# Interface substitutions in a minibinder against a MarR family regulator

The target was a MarR family transcriptional regulator from Lactobacillaceae: MNKDEHLYDELCLSIYNTNRYFHHLYGYVLEKYDLSYLQYMSLLIIYKQNSVKLMDIGAELELSSNTLTPVIEKLVNKSWIIKVQSSQDRRVKVLKMSDQKVTTFERILYEIRIMRDNLIHQSGRPIEEVLRENQALNQVLKKMIQEKKRYEDEL

The starting design was a 72-residue minibinder: MKTLAEQVAELTFDQKEKALAEVGKNLEKYGVTADEWETALDILLGLKDPTEEDLKTKNRVIAIGYQALKNQ

Computed backbone of the complex, before any changes:
């Protein structure tokens, strides 16, 4: 096996393990609040944008509205999210974080920040470079997947 | 015969995603709780390090949705 082929296999395995370890670590924080990672990401989008449509969350997460509806309904039932009428169009409902949960969510963000800062301290790597490298790889992978789909559709 | 795990393992990612989406349209119709459905979704998306019990849940929910789509 040539050296480059071995490195590609190690890269795939490394990314697989990185993903598992991140979600395991996030679990130490999120499980205390009875939140899944997908629930957390949905809340983060709502928190950052103050109010959003279900479709907007789906666009950011690259998930259909049908896929997200049960996740959002569970968060509504747990009093994390409320549905309110848009001030711009009363027929449109938007999702907003419950006022009583905002302080709790900010505590979650703080706990995650502590864990992230500890990771950066122990690794000694600048987080911006790590993020940029991963985003660049993801863009290439996404493009390759899209090209593969177009080819299969033309057959 | 094939186990549920083996049957689901033969499905593509797109087939699994569509099966979950079908169940998600009406959880009560399919006898699936919101927790079970979200567990299956989280595992499919790589957002959870699953236990053995989580994997059984994922396979069952996906199998339900896939069978429903085949009957359409």

The site on the target combined nonpolar side chains, including L38, L63, P70 and V71, with polar ones such as N19, Q39, S64 and T67, and the basic R20 and K74. The starting binder met it mainly through helix 3 and the following loop. All structures and outcomes described here were predicted by computation and assessed at the interface; none was measured. Each design was compared with the baseline, meaning the best design up to that point.

## 1. L27R/L45M/L47I

In the starting binder, loop residue L27 grazed target P70, L45 in helix 3 rested on target L63, and loop residue L47 lay against target H23, Y37 and L38. The calculation disfavored the combination. It gave no reliable binding pose, so no single substitution could be blamed, and the starting design remained the baseline.

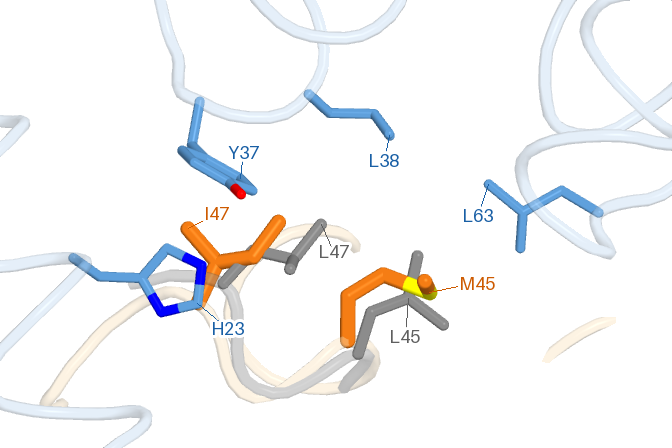
Binder L47I and L45M near target H23, Y37, L38 and L63, with old side chains in gray, new ones in orange and target residues in blue. In every panel, a dashed line is a polar contact in that particular model; the discussion ignores those that don't recur across predictions.

## 2. W37Y

Binder W37, in helix 3, sat against target T67 and P70. Tyrosine was strongly favored by the calculation, and this design became the baseline. The new ring kept the P70 contact and hydrogen-bonded to the backbone of target T67, while binder L27 settled onto P70. The smaller ring with its terminal hydroxyl probably suited a surface offering both nonpolar contact and an accessible backbone partner.

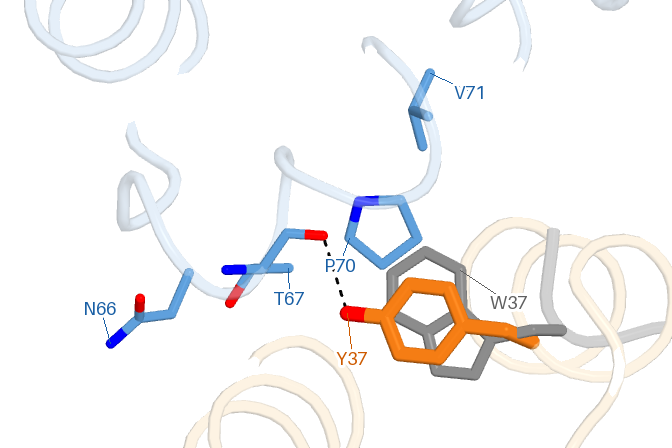
Binder W37Y beside target N66, T67, P70 and V71.

## 3. L41Y

One turn along helix 3, binder L41 contacted target L38 and T67. The calculation strongly disfavored tyrosine here. No dependable complex emerged, possibly because the longer, rigid side chain could not fit the space that leucine occupied.

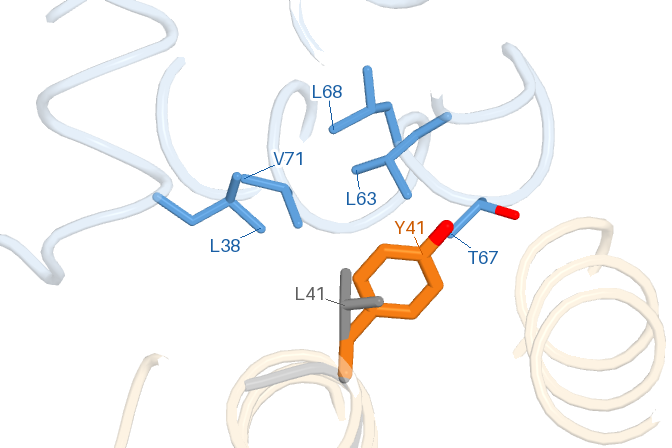
Binder L41Y superimposed on the baseline pose, with target L38, L63, T67, L68 and V71.

## 4. A21S/A34N/T57I

Binder A21 in helix 2 touched target N66, binder A34 in helix 3 just reached target K74, and binder T57 in helix 4 had no consistent target contact. This design was favored by the calculation, and all three substitutions joined W37Y in the baseline.

Binder S21 hydrogen-bonded to target S64, and binder N34 bonded to the backbone of target P70 while leaning on K74. Binder E38 gained contact with target V71 but lost its hydrogen bond to S36 and its packing against Q39. Small polar side chains plausibly reached partners that alanine could not bond with, although no substitution was tested alone. Binder I57 still made no consistent contact.

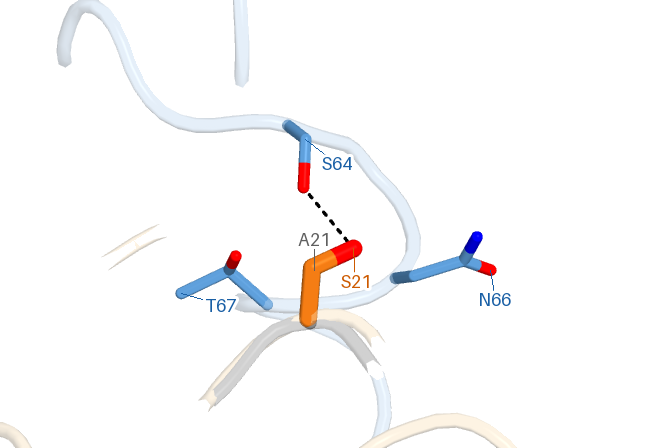
Binder A21S with target S64, N66 and T67.

## 5. E38K

Binder E38, in helix 3, hydrogen-bonded to target Q39 and lay against V71. Reversing its charge was strongly disfavored, and the binder could no longer be placed with confidence. Lysine may have disrupted the Q39 bond while bringing positive charge close to target K74.

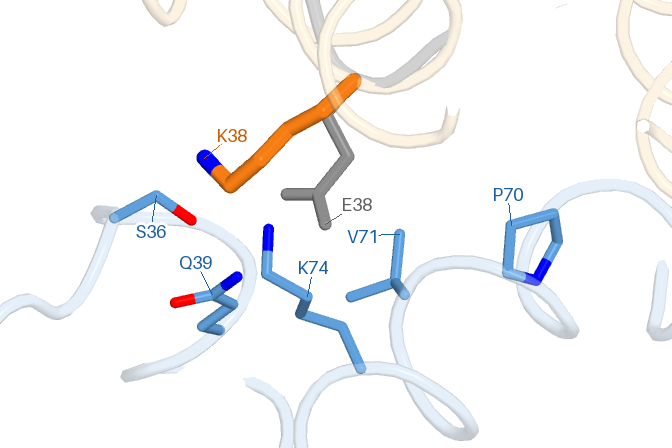
Binder E38K overlaid on the baseline pose, with target S36, Q39, P70, V71 and K74.

## 6. K25F/Y37R/L45K

Binder K25 in helix 2 touched target N66, binder Y37 engaged the target's T67 backbone and P70, and binder L45 now contacted target L38 as well as L63. The calculation strongly disfavored this design and found no convincing pose. Putting positive charges at two packing positions was a likely cause, though their effects could not be separated from that of K25F.

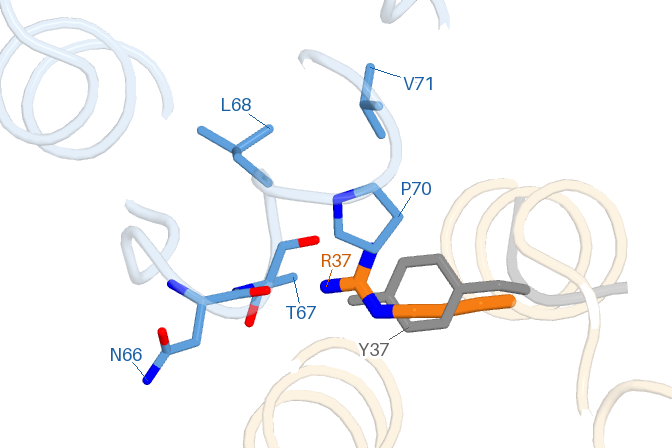
Binder Y37R placed on the baseline pose, with target N66, T67, L68, P70 and V71.

## 7. L20V/L41A/G46K

Binder L20 in helix 2 brushed target T67, binder L41 rested on target L38 and T67, and binder loop residue G46 hydrogen-bonded through its backbone to target N19. Together the substitutions were strongly disfavored, leaving the pose uncertain. Alanine may have left a gap in the interface, or losing glycine may have strained the loop.

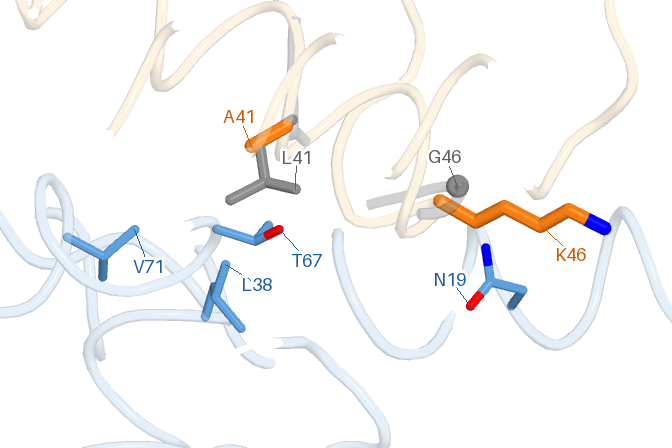
Binder G46K and L41A superimposed on the baseline pose, with target N19, L38, T67 and V71.

## 8. E38V

This substitution replaced the binder glutamate that bonded to target Q39 and contacted V71. Valine was strongly disfavored by the calculation. It only skimmed target S36, Q39 and V71, and binder E17 lost its bond to the target's S64 backbone. New hydrogen bonds from binder D42 to target S36 and from binder D49 to target H24 did not compensate. The position appeared to need glutamate's reach and its ability to accept a hydrogen bond.

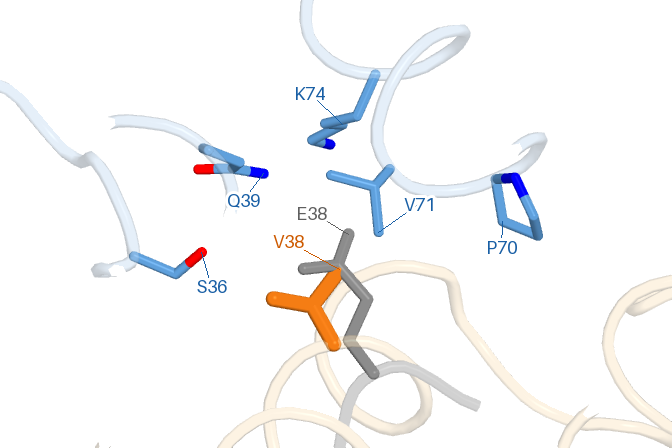
Binder E38V among target S36, Q39, P70, V71 and K74.

## 9. K25G/L45E/L47Y

In the baseline, binder K25 met target N66, binder L45 met target L38 and L63, and binder L47 met target H23, Y37 and L38. The calculation strongly disfavored the three replacements, and no trustworthy contacts could be read. A carboxylate facing leucines, a glycine within a helix and a bulkier loop residue were each plausible liabilities.

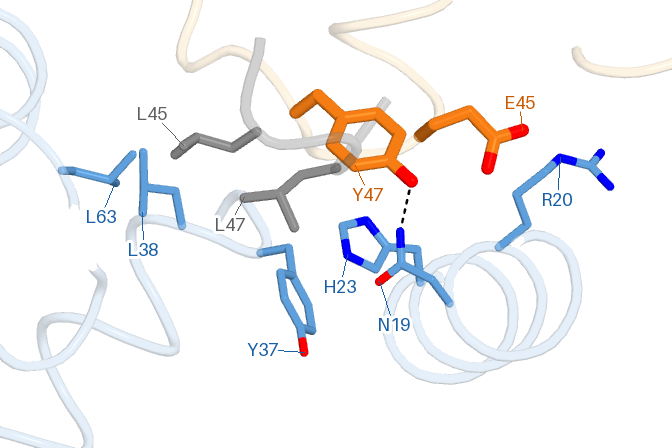
Binder L47Y and L45E with target N19, R20, H23, Y37, L38 and L63.

## 10. S21D/D49P/L69A

Binder S21 hydrogen-bonded to target S64, and binder loop residue D49 formed a salt bridge with target R20. Binder L69, in helix 4, had no lasting target contact. The design was strongly disfavored and yielded no reliable pose. Proline could not have kept the salt bridge, but the new charge at position 21 or altered packing within the binder might also have mattered.

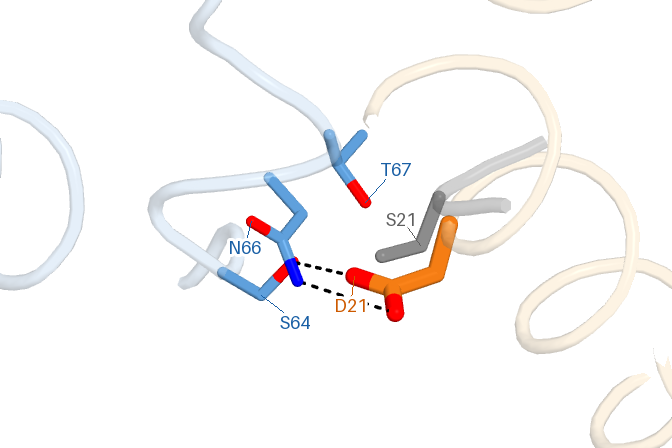
Binder S21D beside target S64, N66 and T67.

## 11. S21R

Here only binder S21, the partner of target S64, was changed. The calculation strongly disfavored arginine, with no well-defined complex. Since both alanine and serine had been accommodated, the position probably lacked room for a long, charged side chain.

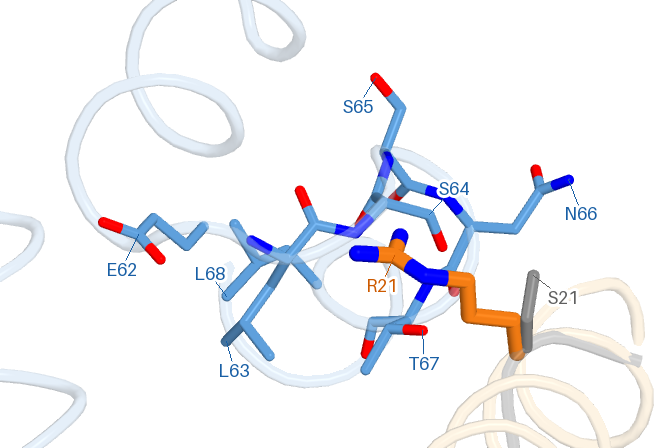
Binder S21R overlaid on the baseline pose, with target residues E62 through L68.

## 12. L47P

From the loop after helix 3, binder L47 reached target H23, Y37 and L38. Proline was strongly disfavored. It lay instead against target Y16, N19 and R20. Binder G46 lost its bond to target N19, binder L45 its contact with target L38, and binder E17 its bond to target S64. Proline's constrained backbone and shorter reach may have shifted the loop, with effects across the interface.

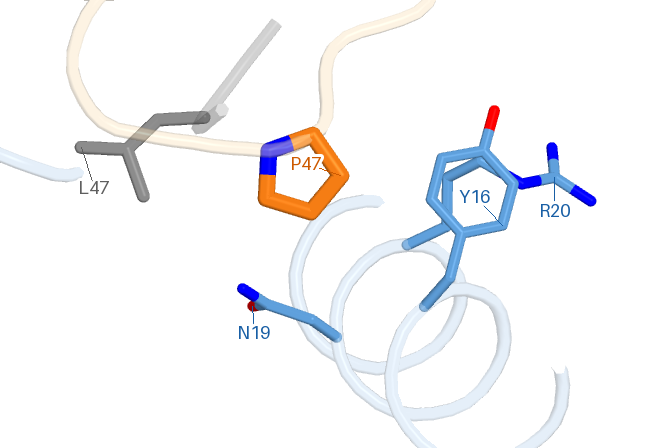
Binder L47P with target Y16, N19 and R20, the baseline binder superimposed on the new pose.

## 13. L27K

Binder L27, in the loop before helix 3, rested on target P70. Lysine was strongly disfavored by the calculation, which could not place the binder reliably. A charged side chain was presumably a poor replacement against the nonpolar proline ring.

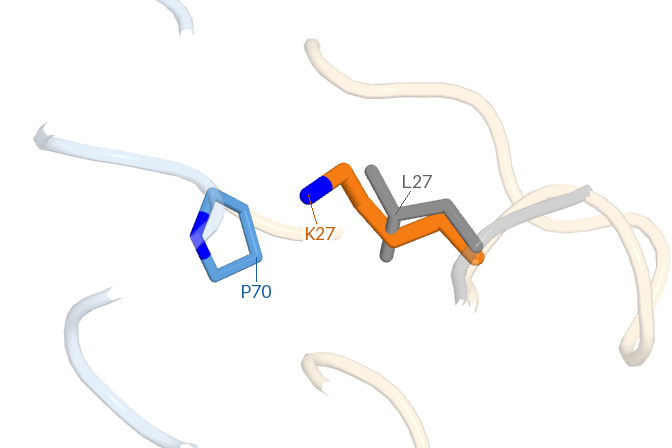
Binder L27K placed on the baseline pose, next to target P70.

## 14. Y37I

Binder Y37 hydrogen-bonded to the target's T67 backbone and lay against P70. The calculation strongly disfavored isoleucine, which kept the P70 contact but lost the bond. Binder L45 and L47 both came away from target L38, and binder E17 lost its bond to target S64, although binder E38 regained one to target S36. Nonpolar contact without the ring and hydroxyl seemed insufficient.

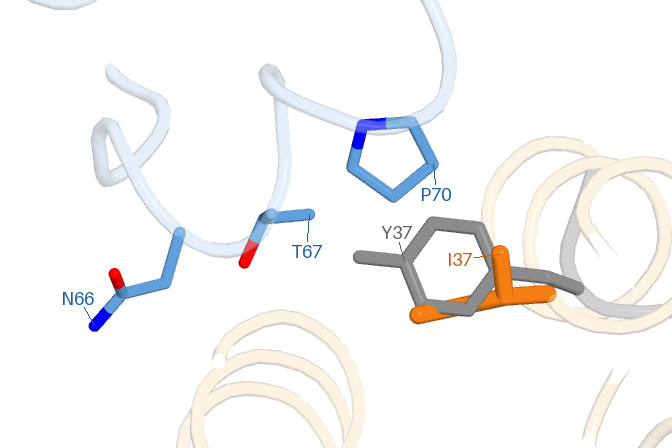
Binder Y37I with target N66, T67 and P70.

## 15. L27F

This design exchanged binder L27, which contacted target P70, for an aromatic residue. It was strongly disfavored. Phenylalanine still touched P70, and binder E38 gained contact with target K74. However, binder S21 and N34 lost their hydrogen bonds to target S64 and P70, and binder K25 left target N66. The extra bulk likely displaced neighboring parts of the binder.

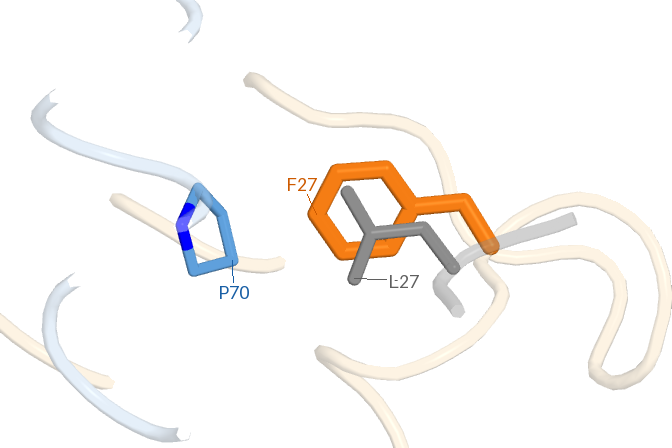
Binder L27F beside target P70.

## 16. E17W

Binder E17, in helix 2, lay against target L63 and hydrogen-bonded to target T67 and the S64 backbone. Tryptophan was strongly disfavored by the calculation, and no credible pose resulted. Its large ring could not accept hydrogen bonds as the carboxylate had, and may have crowded the target loop.

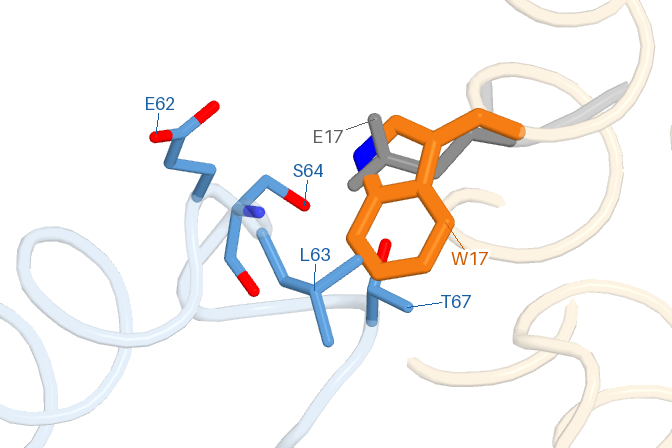
Binder E17W superimposed on the baseline pose, with target E62, L63, S64 and T67.

## 17. V32I/E38Y/L47I

Binder loop residue V32 had no persistent target contact, binder E38 engaged target Q39 and V71, and binder L47 contacted target H23, Y37 and L38. The calculation strongly disfavored the set and left the pose unresolved. Losing E38 was a plausible cause, given the results with lysine and valine, but neither isoleucine was tested separately.

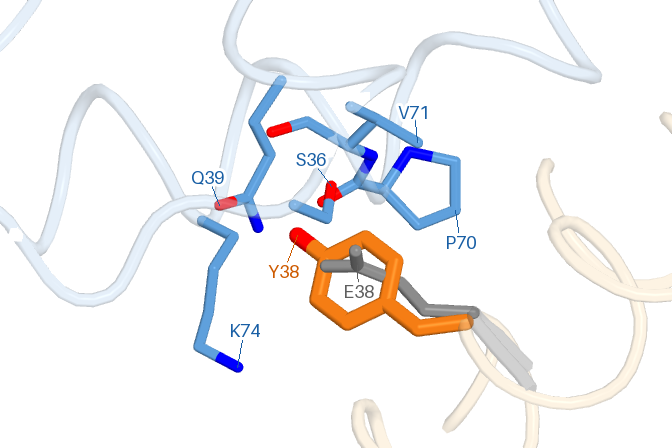
Binder E38Y overlaid on the baseline pose, with target S36, Q39, P70, V71 and K74.

## 18. D14E/N34D/Y37F

Binder D14 in helix 2 formed a salt bridge with target K149. Binder N34 and Y37 bonded to the target backbone at P70 and T67 and leaned on K74 and P70, respectively. These conservative substitutions were disfavored by the calculation.

Binder E14 still touched target K149, binder D34 touched target K74, and binder F37 touched target T67 and P70, but the salt bridge and both hydrogen bonds were gone. Binder E17 lost its bond to target S64, binder L45 left target L38, and binder E38 shifted from target V71 toward S36 and Q39. The lost polar interactions probably contributed, in unknown proportions.

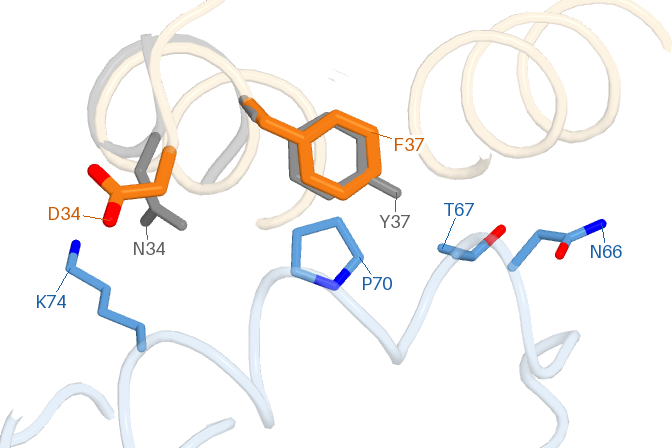
Binder Y37F and N34D with target N66, T67, P70 and K74.

## Final design and predicted preferences

Design 4, carrying A21S/A34N/W37Y/T57I, was the best overall. It was strongly favored over the start, and its interface was predicted with confidence.

Its sequence was: MKTLAEQVAELTFDQKEKALSEVGKNLEKYGVTNDEYETALDILLGLKDPTEEDLKIKNRVIAIGYQALKNQ

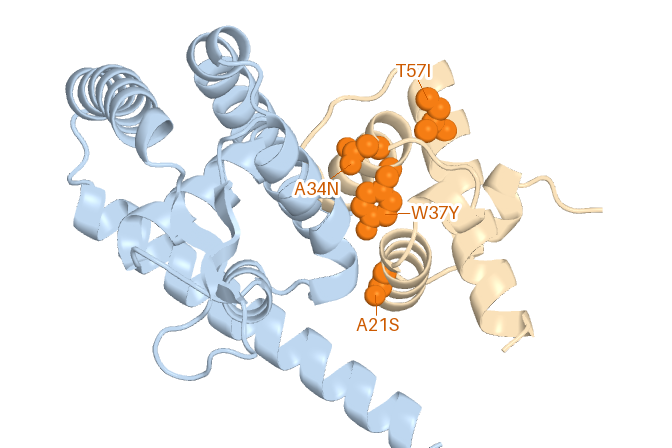
The whole final complex, with the target in pale blue, the binder in pale orange and side chains that differ from the start as orange spheres.

The predictions favored a binder that combined closely fitted nonpolar side chains with hydrogen bonds to the target backbone. Tyrosine at binder position 37, covering target P70 and bonding to T67, was the only gain traced to a single substitution. Leucine was preferred at binder positions 27, 41 and 47, facing target P70 and the surface around L38. The same appeared true at position 45, although it was changed only in combinations.

Among the binder's polar positions, the predictions favored glutamate at 17 for target S64 and T67, glutamate at 38 for target Q39, and a small residue such as serine at 21. Combined substitutions gave less direct support for binder N34, G46, and the aspartates at 14 and 49 that paired with target K149 and R20. Binder D35 paired with target K74 but was never varied. The changes to avoid, according to the calculation, were added bulk at binder positions 17, 21, 27 and 41, charge at the nonpolar contacts, proline at 47, and removal of the hydrogen-bonding groups at 37 and 38.